# A minibinder against a nucleoside triphosphate pyrophosphatase

Exposed aromatic rings scattered among charged side chains pose a double problem: a binder must cover the greasy surface without stranding the polar groups beside it. This site, on a nucleoside triphosphate pyrophosphatase from Alphaproteobacteria, offered such a mixture, mostly on loops. The starting 64-residue minibinder met it with β-strands and loops of its own.

Target sequence: MLASKSRVRSRLLKRAGVDFFVRPPDVDEAVVKKKAGNVSTKKLARILAETKARQVSSDFTDALVIGADQVLECQGVLFDKPAGKKAAREHLMKLRGKTHHLTCSVCVAQRGEIIWCQTDRADMTMLNFSNDFVEYYMEKAGDNIQASVGAYRLEDIGIQLFESIRGDYFTILGLPLLPLLDFLRTKNGVFK

Starting binder: MPFTDEEIREVIRYIIRRLGSSKADVKEHPFSTPNERFIEVDGRLFAIYRKNGKIKVEEIEKPQ

Here is the predicted structure of the unmutated complex.
């Protein structure tokens, strides 16, 4: 069972041949972040992923429940999903010409307990693109800008923003898929 | 607490009535356990489980 609203995470699991159901978690991420306080990006991503998985596992105790979260940090500043076109533009202006870090945690819960967790990181170096390119990109990307942290989707036109990328592709998309599949094999949740 | 066959039949009747179905196509999903039943009614997936001793019925999303 996938405890996520993310269509990208769902698509990655489906294309990997995993059988699952989707149950969006009932979690206020802003409240969780405030309660966590000043913690590392690794710890924040883990706390959010675990909270989502636990919330769904509290209702479906027999199921293996997958939770995930991705945190974007640039020069000590955390970036959330943009709250509209204006916020998305501001995020791109702040991120251009810099390296930002994507930290993604994935975990599995069963019977209300976290039974496995993995955290991975990718380094993302954007081009120092012009203001005109930002407007072009936003026009082409459309309404999907709000769907992801950093106002981009690497699997789409978002690749045009980047000078270099270091890290696992699936981690960048929001799900450390290979270690998740390795774990699911130990639970007979995937073909061996 | 495992579900009895009678409990599940009653829940299925409730689902059918709520959907307004005159001819229900009902299938149980292989993910069902004695404590957590997944039942498809007219192509829509429902989870049947207990929370705080109460039977819960919830429509579940299948992946696209």
């Amino acid at each position: 069972m996938l405890a996520s609203k993310s269509r990208v995470r769902s698509r990655l699991l489906k294309r990997a041949g995993v059988d699952f159901f989707v149950r969006p978690p009932d979690v206020d991420e802003a409240v969780v972040k405030k309660k966590a306080g000043n913690v590392s990006t690794k710890k924040l991503a883990r706390i959010l992923a675990e909270t989502k998985a636990r919330q769904v596992s509290s209702d479906f105790t027999d199921a293996l429940v997958i939770g995930a979260d991705q945190v974007l940090e640039c020069q000590g500043v955390l970036f959330d999903k943009p709250a509209g076109k204006k916020a998305a533009r501001e995020h791109l202006m702040k991120l251009r010409g810099k390296t930002h870090h994507l930290t993604c945690s994935v975990c599995v819960a069963q019977r209300g307990e976290i039974i496995w967790c993995q955290t991975d990181r990718a380094d993302m170096t954007m081009l120092n693109f012009s203001n005109d390119f930002v407007e072009y990109y936003m026009e082409k990307a459309g309404d999907n800008i709000q769907a992801s942290v950093g106002a981009y989707r690497l699997e789409d036109i978002g690749i045009q923003l980047f000078e270099s990328i270091r890290g696992d592709y699936f981690t960048i998309l929001g799900l450390p898929l290979l270690p998740l599949l390795d774990f699911l094999r130990t639970k007979n949740g995937v073909f061996k | 607490m495992p579900f009895t066959d009678e409990e599940i039949r009653e829940v299925i009747r409730y689902i059918i009535r709520r959907l307004g179905s005159s001819k229900a196509d009902v299938k149980e999903h292989p993910f069902s356990t004695p404590n957590e039943r997944f039942i498809e009614v007219d192509g829509r997936l429902f989870a049947i489980y207990r929370k705080n001793g109460k039977i819960k019925v919830e429509e579940i999303e299948k992946p696209q």

All structures and binding effects here were computed, not measured, and may be mistaken. Each variant was compared with the parent sequence, meaning the best design up to that point. Mutations always refer to the binder.

## 1. T33→N

T33→N underperformed the starting design in silico by a wide margin. This loop threonine had touched target D62 and hydrogen-bonded to it. Asparagine kept the touch but lost the bond, suggesting that its amide could not meet the carboxylate as the shorter hydroxyl side chain had.

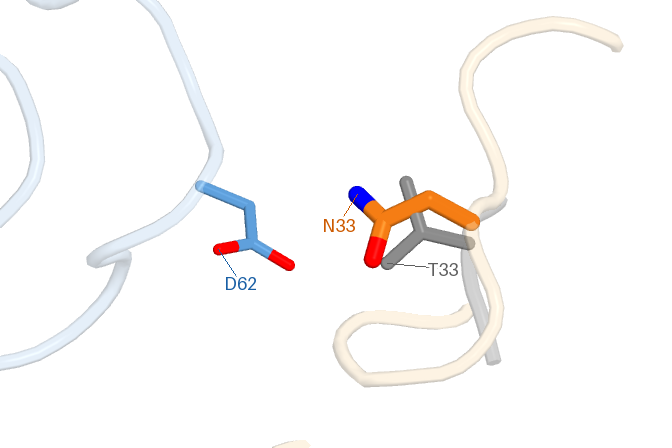
T33→N beside target D62, with the old side chain gray, the new one orange and target residues blue. Only one of the repeated predictions is pictured each time, with dashes for its possible hydrogen bonds; the discussion ignores those that don't recur across predictions.

## 2. F38→W

With F38→W, the binder was far less likely to bind, by the model. The phenylalanine, on strand 2, had rested against a hydrophobic cluster of target M1, F21 and F60. The variant could not be placed reliably, so crowding by the larger indole was only a possible explanation.

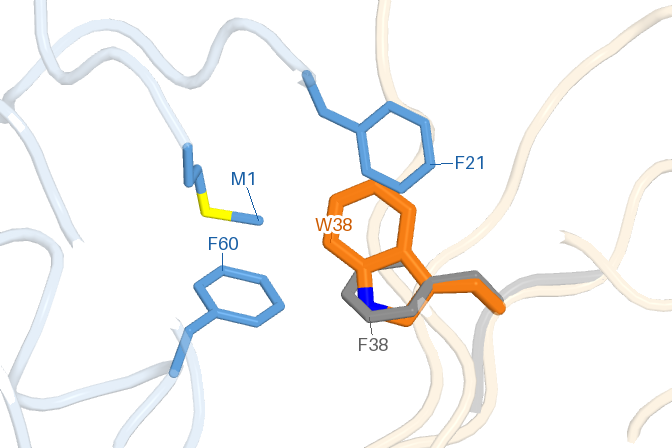
F38→W laid onto the earlier design's pose, with target M1, F21 and F60.

## 3. A47→M

The modelled interaction got weaker with A47→M. On strand 3, alanine had touched target F60, and methionine reached target M1 as well. However, binder F38 lost both of those partners and binder H29 left target F21, while binder N35 gained contacts with target T61 and D62. The longer side chain seemed to displace useful packing.

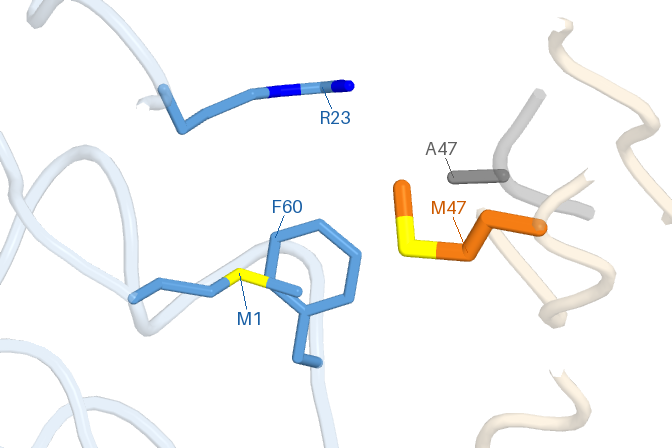
A47→M with target M1, R23 and F60.

## 4. F38→L

F38→L fell far behind the parent sequence in silico. No trustworthy pose emerged to show what became of the contacts with target M1, F21 and F60. Leucine is hydrophobic but smaller and not flat, so greasiness alone apparently could not replace the ring.

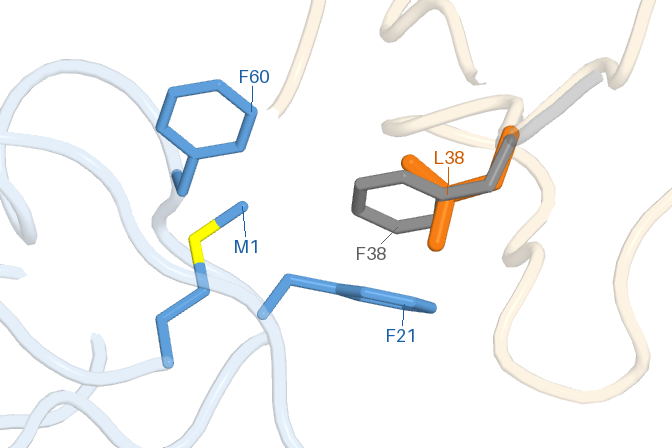
F38→L with target M1, F21 and F60.

## 5. E61→D

E61→D left the modelled interaction about unchanged, and the parent sequence stayed. The shorter loop residue stopped nestling against target V22 but retained the backbone-to-backbone hydrogen bond with it. That bond, which needs no particular side chain, probably mattered more.

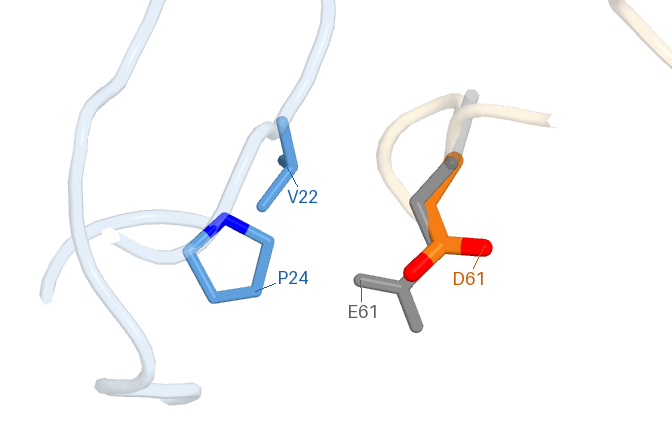
E61→D with target V22 and P24.

## 6. E58→T

By the model, E58→T made binding less likely. The glutamate on strand 4 had formed a salt bridge with target R23, whereas threonine offered a neutral hydrogen bond. The arginine appeared to be better served by an opposite charge.

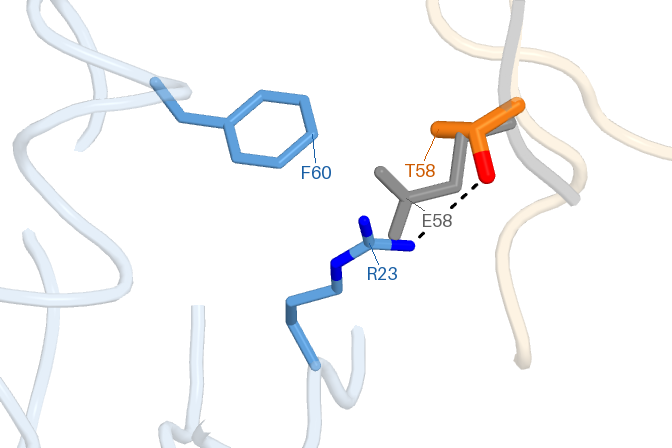
E58→T with target R23 and F60.

## 7. I60→F

The I60→F variant underperformed in silico. Isoleucine on strand 4 had leaned on target F21, and the new ring added target M1, R23 and F60. Meanwhile, neighboring binder E61 lost its backbone hydrogen bond to target V22. The extra bulk may have pried the backbones apart, costing more than the added contact returned.

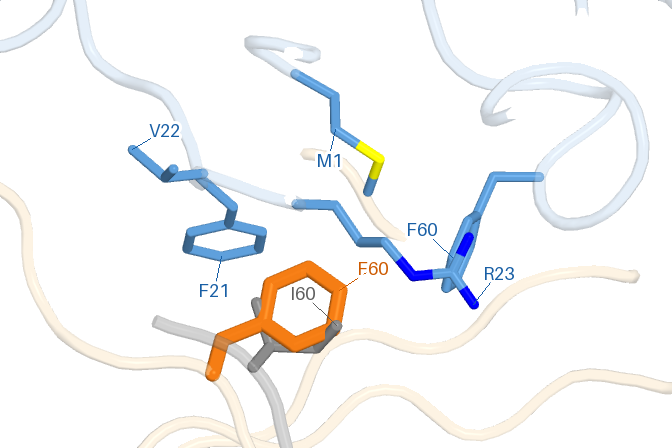
Binder I60→F with target M1, F21, V22, R23 and F60.

## 8. A47→G

A47→G outperformed the starting design in silico and became the parent sequence. Without the methyl group, this position only grazed target F60, but binder E58 and I60 now reached that ring. Binder K51 gained a hydrogen bond to target S58, although binder F31 lost touch with target F20. Together with the methionine result, this suggested that less bulk let the surrounding sheet settle against the target.

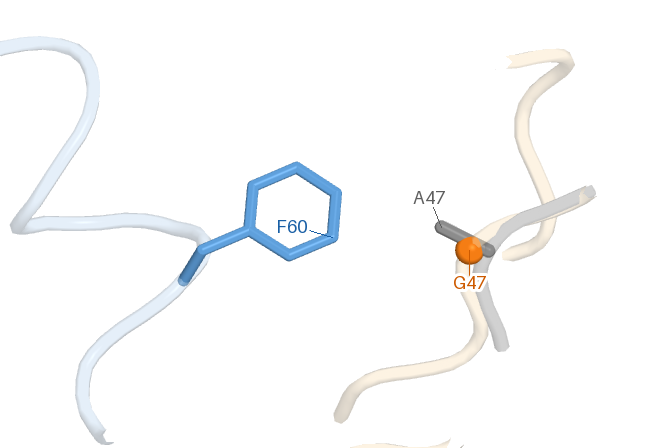
A47→G beside target F60.

## 9. R13→E

R13→E performed about as well in silico as the parent sequence, and was not retained. Neither residue at this position in helix 1 made lasting contact with the target, which was consistent with a charge reversal mattering little. Binder F31 regained target F20, with no evident benefit.

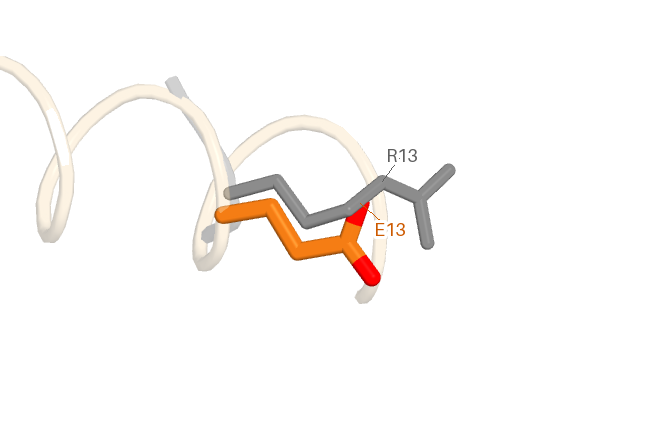
R13→E, with no target residue near enough to be drawn.

## 10. L45→P

With L45→P, the modelled interaction grew stronger, and the mutation joined A47→G in the parent sequence. Proline, like leucine, lay against target F21 from strand 3. Elsewhere, binder E61 gained contact with target P24 and binder P63 with target K14, while binder K51 stopped packing against target D59. Proline often disrupts strands, but here its compact, rigid ring may have helped the nearby C-terminal tail seat itself. The local contact alone did not explain the gain.

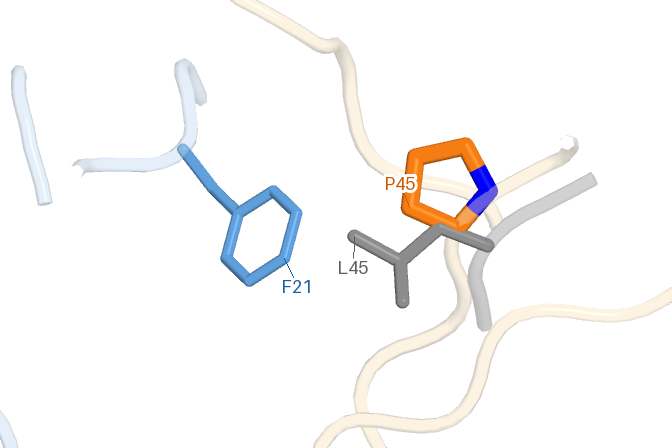
L45→P beside target F21.

## 11. F38→W

On the updated parent sequence, F38→W made binding far less likely, by the model. This time a pose was obtained, with tryptophan touching target M1, F21 and F60 just as phenylalanine had. Those contacts did not account for the drop, though the repeated result hinted that the fused ring was the wrong shape.

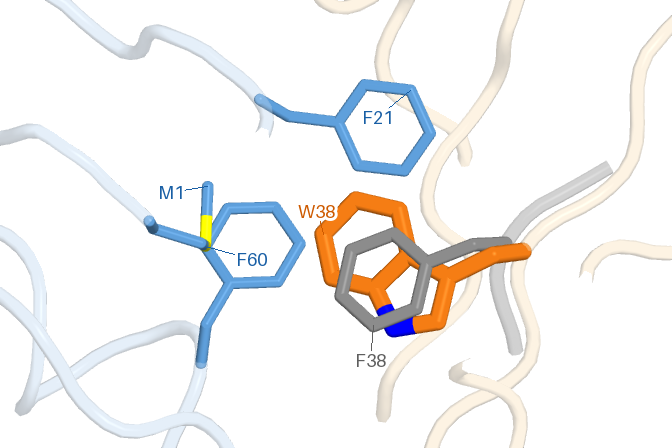
F38→W with target M1, F21 and F60.

## 12. E36→I

E36→I weakened the modelled interaction. The loop glutamate had hydrogen-bonded to the backbone of target T61, D62 and A63, despite lying near the negative charge of D62. Isoleucine removed that charge conflict and still touched target F60 and D62, but its side chain could not hydrogen-bond. New bonds from binder N35 to target D62 and binder Q64 to target R7 apparently did not compensate.

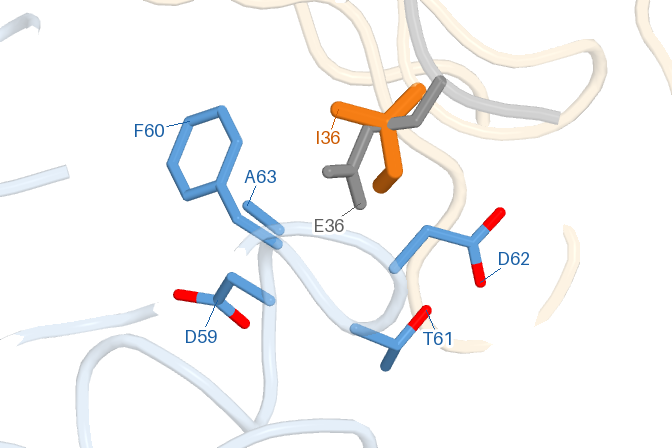
E36→I with target D59, F60, T61, D62 and A63.

## 13. F38→Y

F38→Y roughly matched the parent sequence in silico and was not carried forward. Tyrosine preserved the contacts with target M1, F21 and F60. Set beside leucine and tryptophan, it suggested that the cluster suited a single six-membered aromatic ring, with an added hydroxyl tolerated.

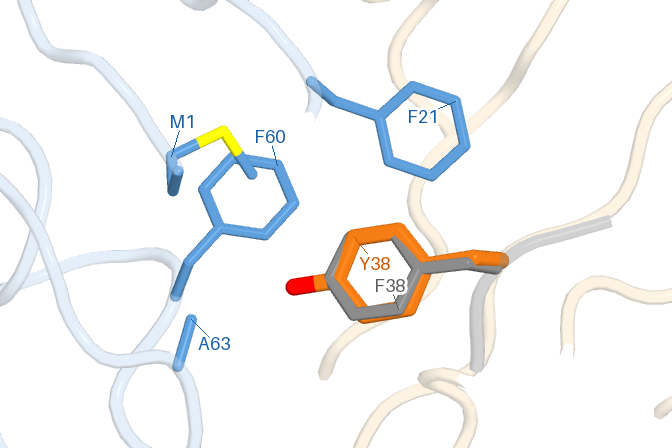
F38→Y with target M1, F21, F60 and A63.

## 14. P63→E

The modelled interaction became much weaker with P63→E. Glutamate kept this tail position's contacts with target K14 and F20, but brought a negative charge close to target D19. Binder E61 also lost contact with target P24. Repulsion and the loss of proline's stiffness could both have contributed.

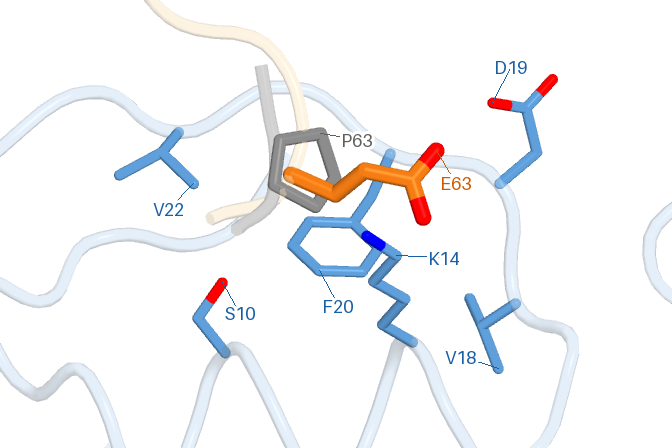
P63→E with target S10, K14, V18, D19, F20 and V22.

## 15. Y49→M

Y49→M underperformed the parent sequence in silico. Tyrosine on strand 3 had spanned target D59 and F60, while methionine touched only F60. Binder E36 no longer sat close to the like charge of target D62, but any relief seemed insufficient to replace the ring's broad coverage.

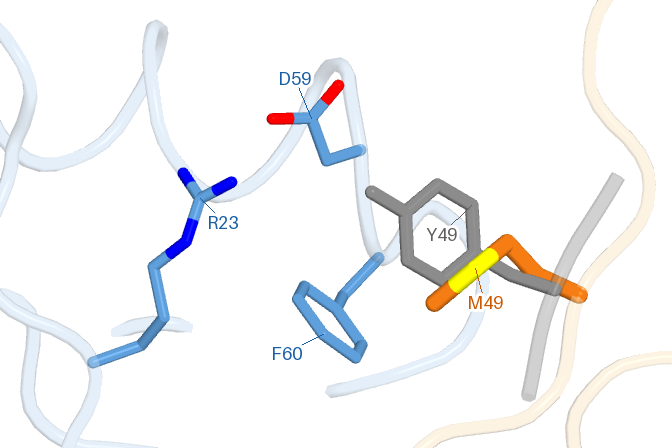
Y49→M with target R23, D59 and F60.

## The resulting design

The best design carried L45→P/A47→G. It far outperformed the starting binder in silico, and its interface was predicted with confidence.

Final binder: MPFTDEEIREVIRYIIRRLGSSKADVKEHPFSTPNERFIEVDGRPFGIYRKNGKIKVEEIEKPQ

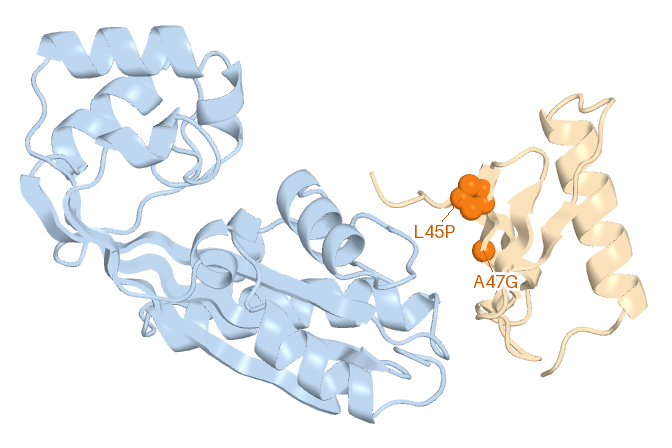
The final complex, with the target pale blue, the binder pale orange and side chains that differ from the start as orange spheres.

## What this target wants

The predictions favored a close, uncrowded fit over target M1, F21 and F60. On the binder, that meant phenylalanine or tyrosine at 38, isoleucine rather than phenylalanine at 60, compact proline at 45 and glycine at 47. Tyrosine at 49 extended the coverage to target D59.

Around this center, they favored specific polar partners: binder T33 hydrogen-bonded to target D62, binder E36 to the target backbone from T61 to A63, and binder E58 paired with target R23. Along the tail, binder position 61 accepted either acidic residue while its backbone bonded to target V22, and binder P63 lay against target K14 and F20.

They disfavored added bulk at binder 47 and 60, leucine or tryptophan at 38, and glutamate at 63 near target D19. Extra contacts or relief from a nearby like charge did not improve predicted binding when existing packing or hydrogen bonds were lost along the way.